The binding site on the flagellar protein FliT from Bacillaceae posed a mixed chemical problem. Its helices presented aliphatic and aromatic side chains interspersed with charged ones, and an adjoining loop offered exposed backbone. A binder had to cover the nonpolar surface while accommodating the polar groups around it.

The FliT target sequence was: MTAIQQVYSITEQLFHLLTKPVDKDQREDHINKITELLDEREQHILQVKAPFSADEKKLFNQVVAWNETIEKKFVVLKQQIQQDMVQLKKSKSSNQQYTNPYQHVSTSDGMFYDKRK

The starting design, an 80-residue minibinder with two helices, was: SEEEEEEEAEERRREFRRGFAIRISLLRAQIRFLKQLIRALRRNPGDDDDEERREAIRRLRRLLERTEERLEELEEQMQQ

Folding the sequences together gives this model.
Amino acid sequence: MTAIQQVYSITEQLFHLLTKPVDKDQREDHINKITELLDEREQHILQVKAPFSADEKKLFNQVVAWNETIEKKFVVLKQQIQQDMVQLKKSKSSNQQYTNPYQHVSTSDGMFYDKRK
Amino acid sequence: SEEEEEEEAEERRREFRRGFAIRISLLRAQIRFLKQLIRALRRNPGDDDDEERREAIRRLRRLLERTEERLEELEEQMQQ
């Protein structure tokens, strides 16, 4: 199996994994499995070499199409988590005015990540 | 002929660049996905009891840094 065939296979698995509905309780395990697939896919991406056959170009075109859909699924996942946090705080609090997910999320994600060693 | 040899050389150069462009495009998507996964796992930082989530975020950050380094290397190689 060539490197692009491996990238294609793993991308298909990612697409199907991200299409499945996942409960909040399973979300972290779901993301961990996605992470493992992304890590495995990257190793094969690095081995992709020209020249490409016509069949390999078809595989790459499908990978590109799946990546576009996968990216939209990630945006939806992030938005769903943010919405769940807002709803949870509203249902638990009548006077919790110092907790705001947008206030936390909007503060410099990159800066905090840089401080993680 | 000389024109045929030059045309074949140009085709080899285009195919060489296409190989780098494909890998660069895929690594850029990887970086976007990894950043979105990190954001998806982040919550209010006051929850210190979720060690598994903190470890998952730390692992994703290591992967992101590695992917960014690999992308930079490929971009440099393509420019040469």

All structures and outcomes described here were computational predictions, and none was measured in a laboratory. In the starting model, binder helix 1 ran from the target loop around Phe52, across target Ile45 and Leu38, to target Phe74, while helix 2 lay along an acidic edge that included target Asp39 and Glu42. Each mutant was made from, and compared with, the best design up to that point, called the template.

A40V, R58P and R61Y were tried together, and predicted binding dropped sharply. Binder Ala40, in helix 1, had only grazed target Ile81, and the two helix 2 arginines had made no consistent contact. The mutant could not be placed reliably on FliT. Proline may have disrupted helix 2, since it lacks the backbone NH needed for helical hydrogen bonding, but its effect was not isolated.

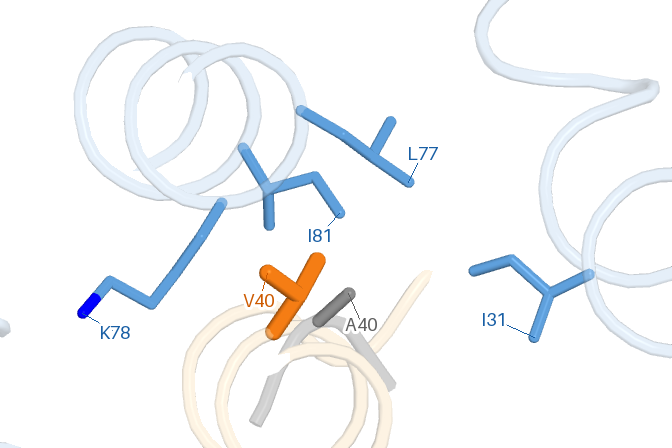
A40V is overlaid on the template pose near target Ile31, Leu77, Lys78 and Ile81, with the old side chain gray, the new one orange and target residues blue. Dashes in these pictures mark polar contacts in a single prediction; the description keeps to bonds found in a majority of the models.

I22M, applied to the starting design, yielded a binder predicted to be tighter. In helix 1, both isoleucine and methionine rested against target Phe52 and Phe60, while elsewhere binder Gln30 lost its packing against target Leu38. The unchanged partners left the gain unexplained, although the longer, unbranched methionine may have fitted the two rings more easily. This mutant became the template.

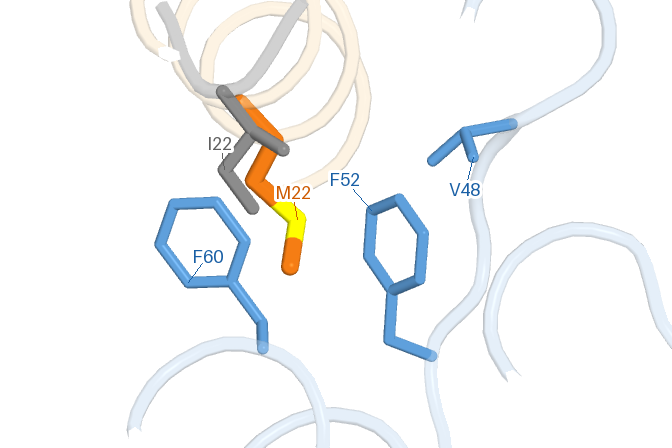
I22M is shown with target Val48, Phe52 and Phe60.

The binder was next changed by E15R, and a large impairment of modelled binding followed. Glu15, in binder helix 1, had lain against target Ala50 and Pro51 and hydrogen-bonded to the backbone of Phe52. Arginine lost that bond and only brushed the loop, and binder Gln30 no longer packed against target Ile45. The loop probably called for a hydrogen-bond acceptor, which an arginine side chain cannot supply, and nearby target Lys57 may also have disfavored a positive charge.

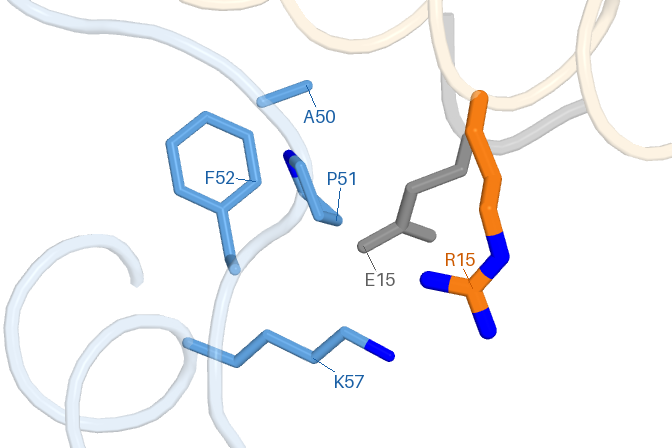
E15R is shown with target Ala50, Pro51, Phe52 and Lys57.

M22A, Q30R and E76Q: a far worse binder, as predicted. In helix 1, Met22 had covered target Phe52 and Phe60, and Gln30 had hydrogen-bonded to target Arg41, Glu42 and the Leu38 backbone. The mutant adopted a different pose, with Ala22 skimming target Ile31 and Ile81 and Arg30 forming a salt bridge to target Glu71 beside Phe74. Position 76, in helix 2, stayed out of contact. Either lost nonpolar bulk or the broken polar network could have caused the move.

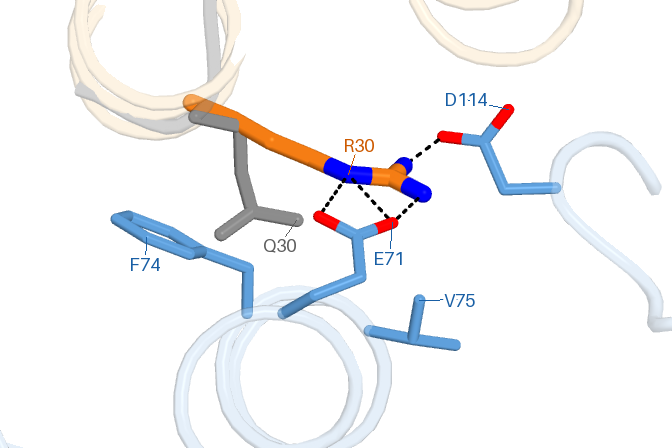
Q30R is shown with target Glu71, Phe74, Val75 and Asp114, with the template overlaid on the mutant pose.

When E15F, R23M and R59E were tried, computed binding fell steeply. Binder Glu15 and Arg23, both in helix 1, had held the target loop through backbone hydrogen bonds to Phe52 and Val48, and neither new side chain could make such a bond. The binder docked differently, with Met23 against target Phe74 and Leu77 and Phe15 just reaching Glu28. In helix 2, position 59 lost its faint contact with target Asn32. Release of the loop was a plausible cause.

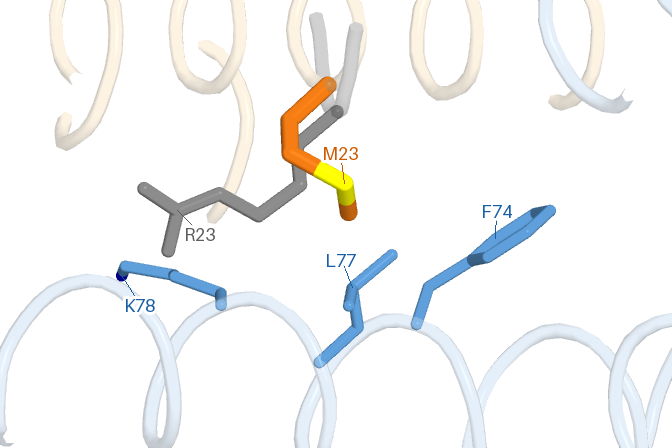
R23M is shown with target Phe74, Leu77 and Lys78, with the template overlaid on the mutant pose.

P45M yielded a binder equivalent to the template in predicted binding. This position lay in the loop between the binder helices, and neither proline nor methionine contacted FliT consistently, which probably explained the tolerance. The swap was not kept.

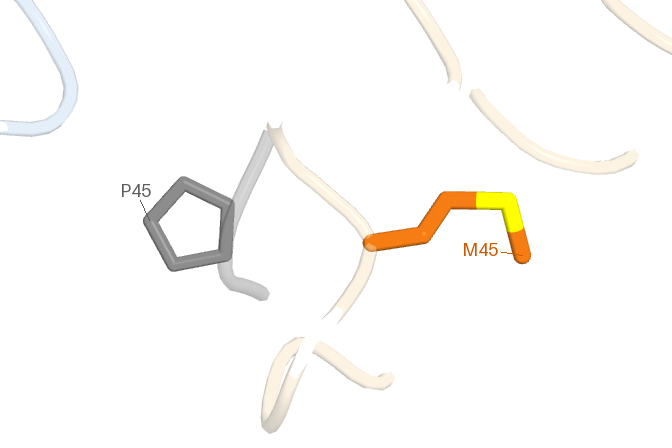
P45M is shown with the template overlaid on the mutant pose and no target residue near enough to draw.

The template was changed by L26F, Q36E and A40M, and predicted binding was severely impaired. In helix 1, Leu26 had sat against target Ile45 and Phe60, Gln36 against Phe74, and Ala40 at the edge of Ile81. No dependable pose emerged for the mutant. Phenylalanine may have crowded the space that leucine filled, or Glu36 may have been repelled by target Glu71, but the swaps could not be separated.

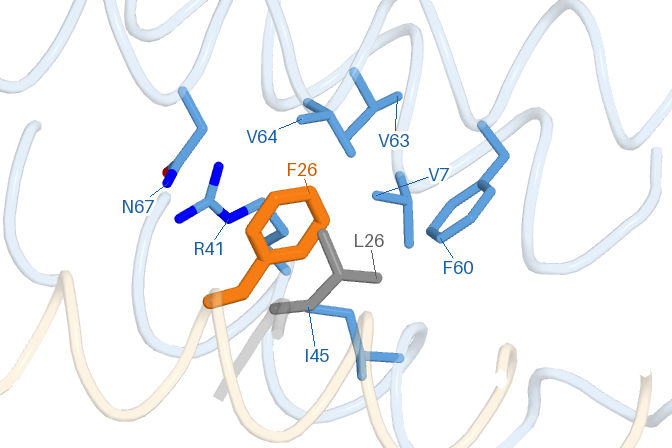
L26F is shown among target residues including Arg41, Ile45, Phe60, Val63 and Asn67.

A29G, Q30H and Q36R: a much poorer binder in the model. Before these helix 1 swaps, Ala29 had lightly touched target Arg41 and Asn67, Gln30 had made its hydrogen-bond network, and Gln36 had leaned on target Phe74. The mutant's placement was too uncertain to assign contacts. Glycine tends to destabilize helices and histidine differs from glutamine in reach and geometry, so both may have contributed.

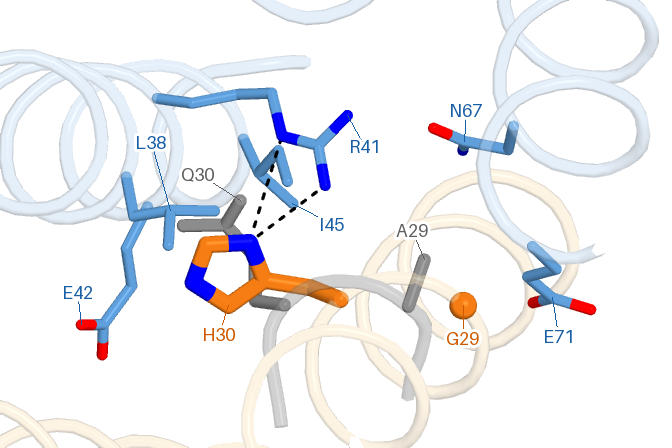
Q30H and A29G are shown with target Leu38, Arg41, Glu42, Ile45, Asn67 and Glu71.

R18L, A29T and Q36M were tried, and modelled binding rose. All three lay in helix 1. Leu18 kept the contact that arginine had made with target Phe52 but removed a positive charge near target Lys57, which now formed a salt bridge with binder Glu15. Thr29 packed against target Asn67, which alanine had scarcely reached, and Met36 added target Glu71 to the existing Phe74 contact. Binder Met22 also gained target Val48, while Glu15 lost its packing on Pro51. Reduced repulsion and fuller packing were both plausible contributors, and all three swaps joined I22M in the template.

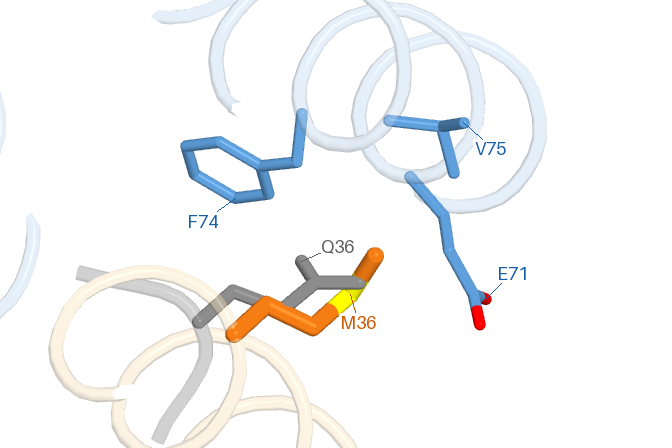
Q36M is shown with target Glu71, Phe74 and Val75.

S1N, applied to this template, yielded about the same predicted binding. Neither serine nor asparagine at the binder's N terminus engaged the target steadily, and serine was retained.

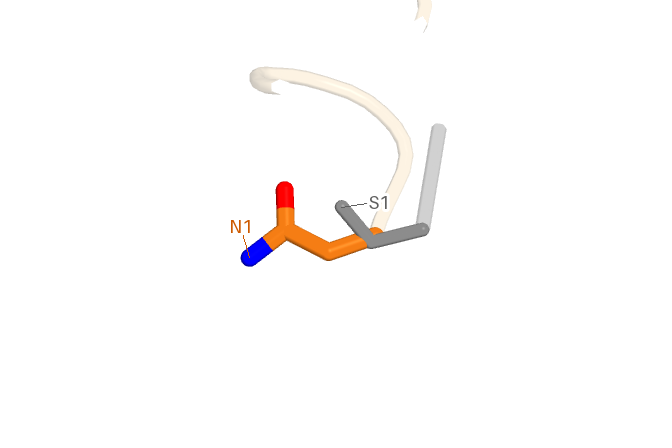
S1N is shown with no target residue near enough to draw.

The binder was changed by R70N, with no net effect on computed binding. Arg70, in helix 2, had formed a salt bridge with target Glu42 and packed against Leu46. Asparagine kept both partners, replacing the salt bridge with a hydrogen bond, which suggested that a neutral polar contact sufficed here. The template was left unchanged.

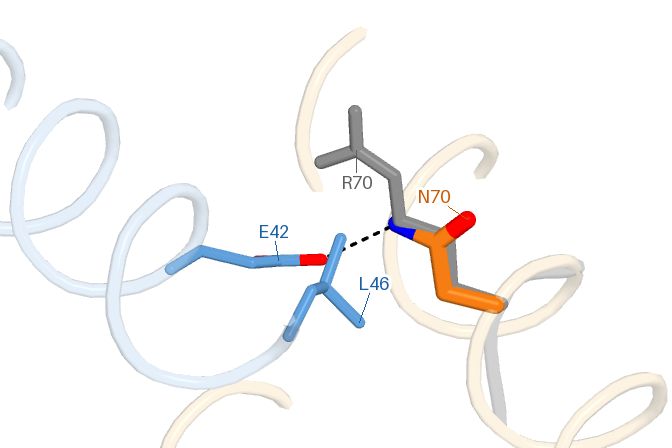
R70N is shown with target Glu42 and Leu46.

E15I, R32N and R59H: a far weaker binder by prediction. Ile15 lost both the backbone hydrogen bond to target Phe52 and the salt bridge to Lys57, keeping only a glancing contact with Phe52. Further along helix 1, Asn32 lost arginine's salt bridge to target Glu71. The pose shifted, and position 59 left target Thr35 for a marginal contact with Ser106. Removing polar anchors at two separate points on helix 1 may have let it slip.

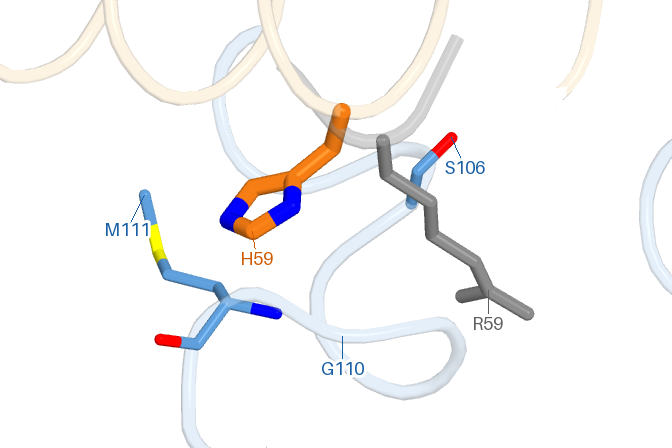
R59H is shown with target Ser106, Gly110 and Met111, with the template overlaid on the mutant pose.

L37E was tried alone, and predicted binding dropped. Leu37, in helix 1, had packed against target Phe74, whereas glutamate lay against Ile31 and hydrogen-bonded to Thr35. The pose shifted, so that binder Leu18 and Met22 left target Phe52 and binder Leu26 left Phe60. The new hydrogen bond apparently did not repay the cost of putting a carboxylate in a largely nonpolar patch.

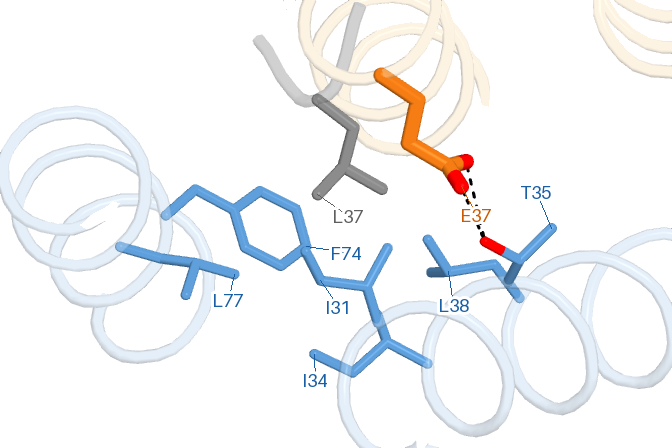
L37E is shown with target Ile31, Ile34, Thr35, Leu38, Phe74 and Leu77.

L18I, M36L and R66Y yielded a binder expected to be much looser. In a shifted pose, position 18 moved from target Phe52 to Phe60, and position 36 from target Glu71 and Phe74 to Lys78. In helix 2, Tyr66 lay against target Glu42 and Leu46, giving up arginine's salt bridge with Asp39. Binder Met22 also lost target Phe52. The missing charge pair or the altered branching of the nonpolar side chains could have been responsible.

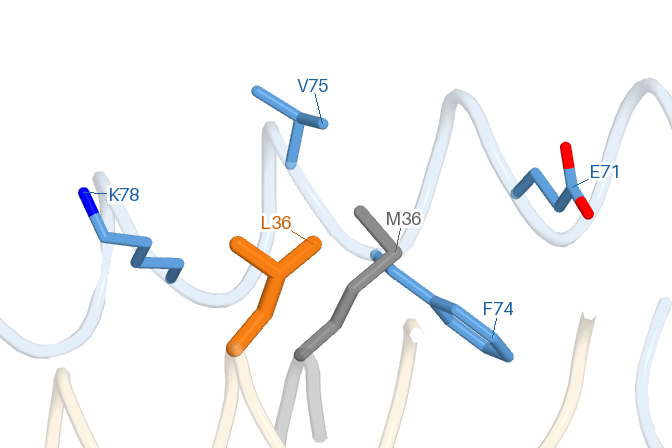
M36L is shown with target Glu71, Phe74, Val75 and Lys78.

The template was changed by Q30R, R32L and R43H, and modelled binding was impaired. Arg30 exchanged glutamine's hydrogen bonds for a salt bridge with target Asp39, and Leu32 replaced the salt bridge to target Glu71 with packing against Glu71 and Phe74. In the binder loop, His43 settled against target Gln82, which arginine had only brushed. The pose shifted, and binder Met22 and Arg23 lost their packing on target Val48. Both mutants carrying Arg30 had thus moved and paired it with a different acid, suggesting that it fitted the glutamine site poorly, although it was never tested alone.

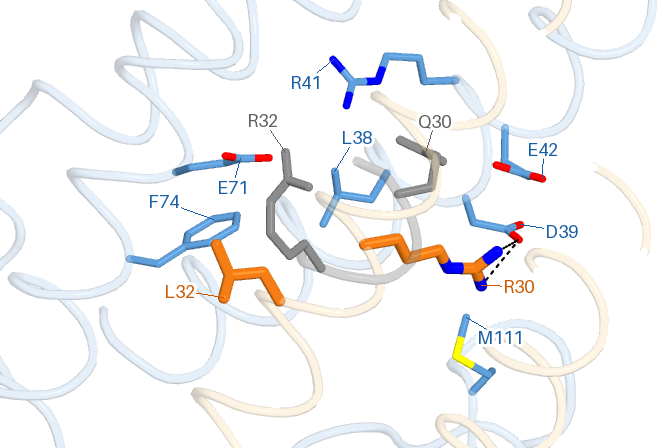
Q30R and R32L are shown with target residues including Asp39, Arg41, Glu42, Glu71 and Phe74.

E15Q, T29N and D49L: no appreciable change in predicted binding. Gln15 lost the salt bridge to target Lys57 but kept the Phe52 backbone hydrogen bond and packed against Pro51 and Phe52. Asn29 preserved the contact with target Asn67 and added hydrogen bonds to it and to Arg41, while binder loop position 49 remained out of contact. The backbone bond therefore seemed more important than the charge at position 15, though gains at position 29 could have masked a loss. These swaps were not carried forward.

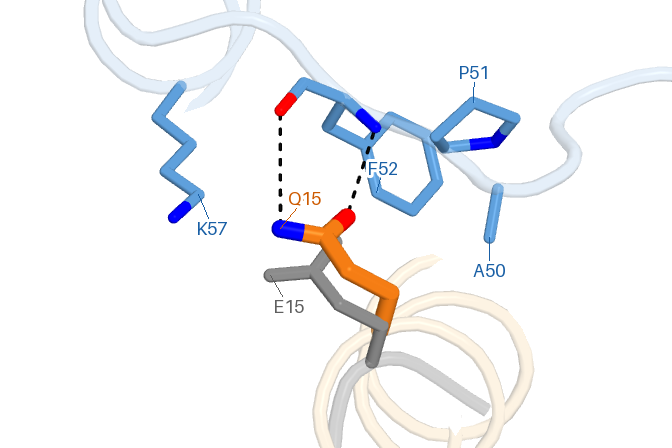
E15Q is shown with target Ala50, Pro51, Phe52 and Lys57.

The best design overall carried R18L, I22M, A29T and Q36M. It was predicted to bind better than the starting design, and its interface was modelled with confidence.

Its sequence was: SEEEEEEEAEERRREFRLGFAMRISLLRTQIRFLKMLIRALRRNPGDDDDEERREAIRRLRRLLERTEERLEELEEQMQQ

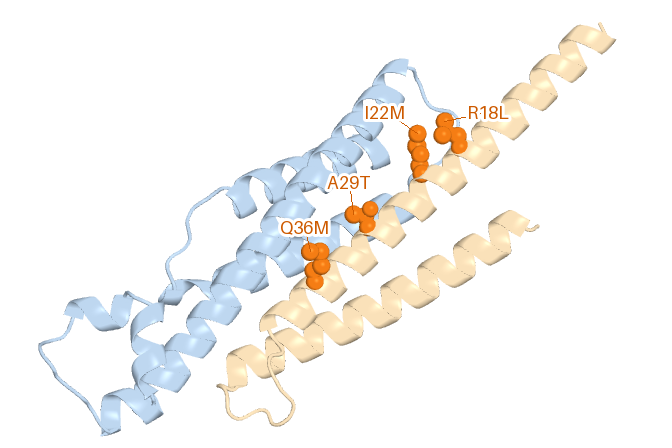
The final complex is shown with FliT in pale blue, the binder in pale orange and the side chains that differ from the start as orange spheres.

Taken together, the predictions favored a nonpolar stripe along binder helix 1. At one end, Leu18, Met22 and Leu26 covered the target patch formed by Phe52, Phe60, Val48 and Ile45, with methionine preferred to isoleucine at position 22. At the other, Phe33, Met36 and Leu37 gathered around target Phe74. Binder Leu27 and Phe33 made broad contacts but were never varied.

The favored designs also held this stripe in register with polar side chains. These were an acceptor at position 15, glutamate or glutamine, for the target Phe52 backbone; Arg23 for the target Val48 backbone; Gln30 for target Leu38, Arg41 and Glu42; and Arg32 for target Glu71. Threonine or asparagine at position 29 suited target Asn67. On helix 2, Arg66 paired with target Asp39, and either arginine or asparagine at position 70 served target Glu42. Much of this support came from combined swaps and was correspondingly tentative.

Single swaps argued most directly against arginine at binder position 15 and glutamate at position 37. Combined swaps also cautioned against replacing Gln30, shrinking Met22, enlarging Leu26 or putting proline or glycine within a helix. Swaps at noncontacting positions 1 and 45 brought no predicted gain, and the predictions consistently favored refining the existing pose over new contacts that displaced it.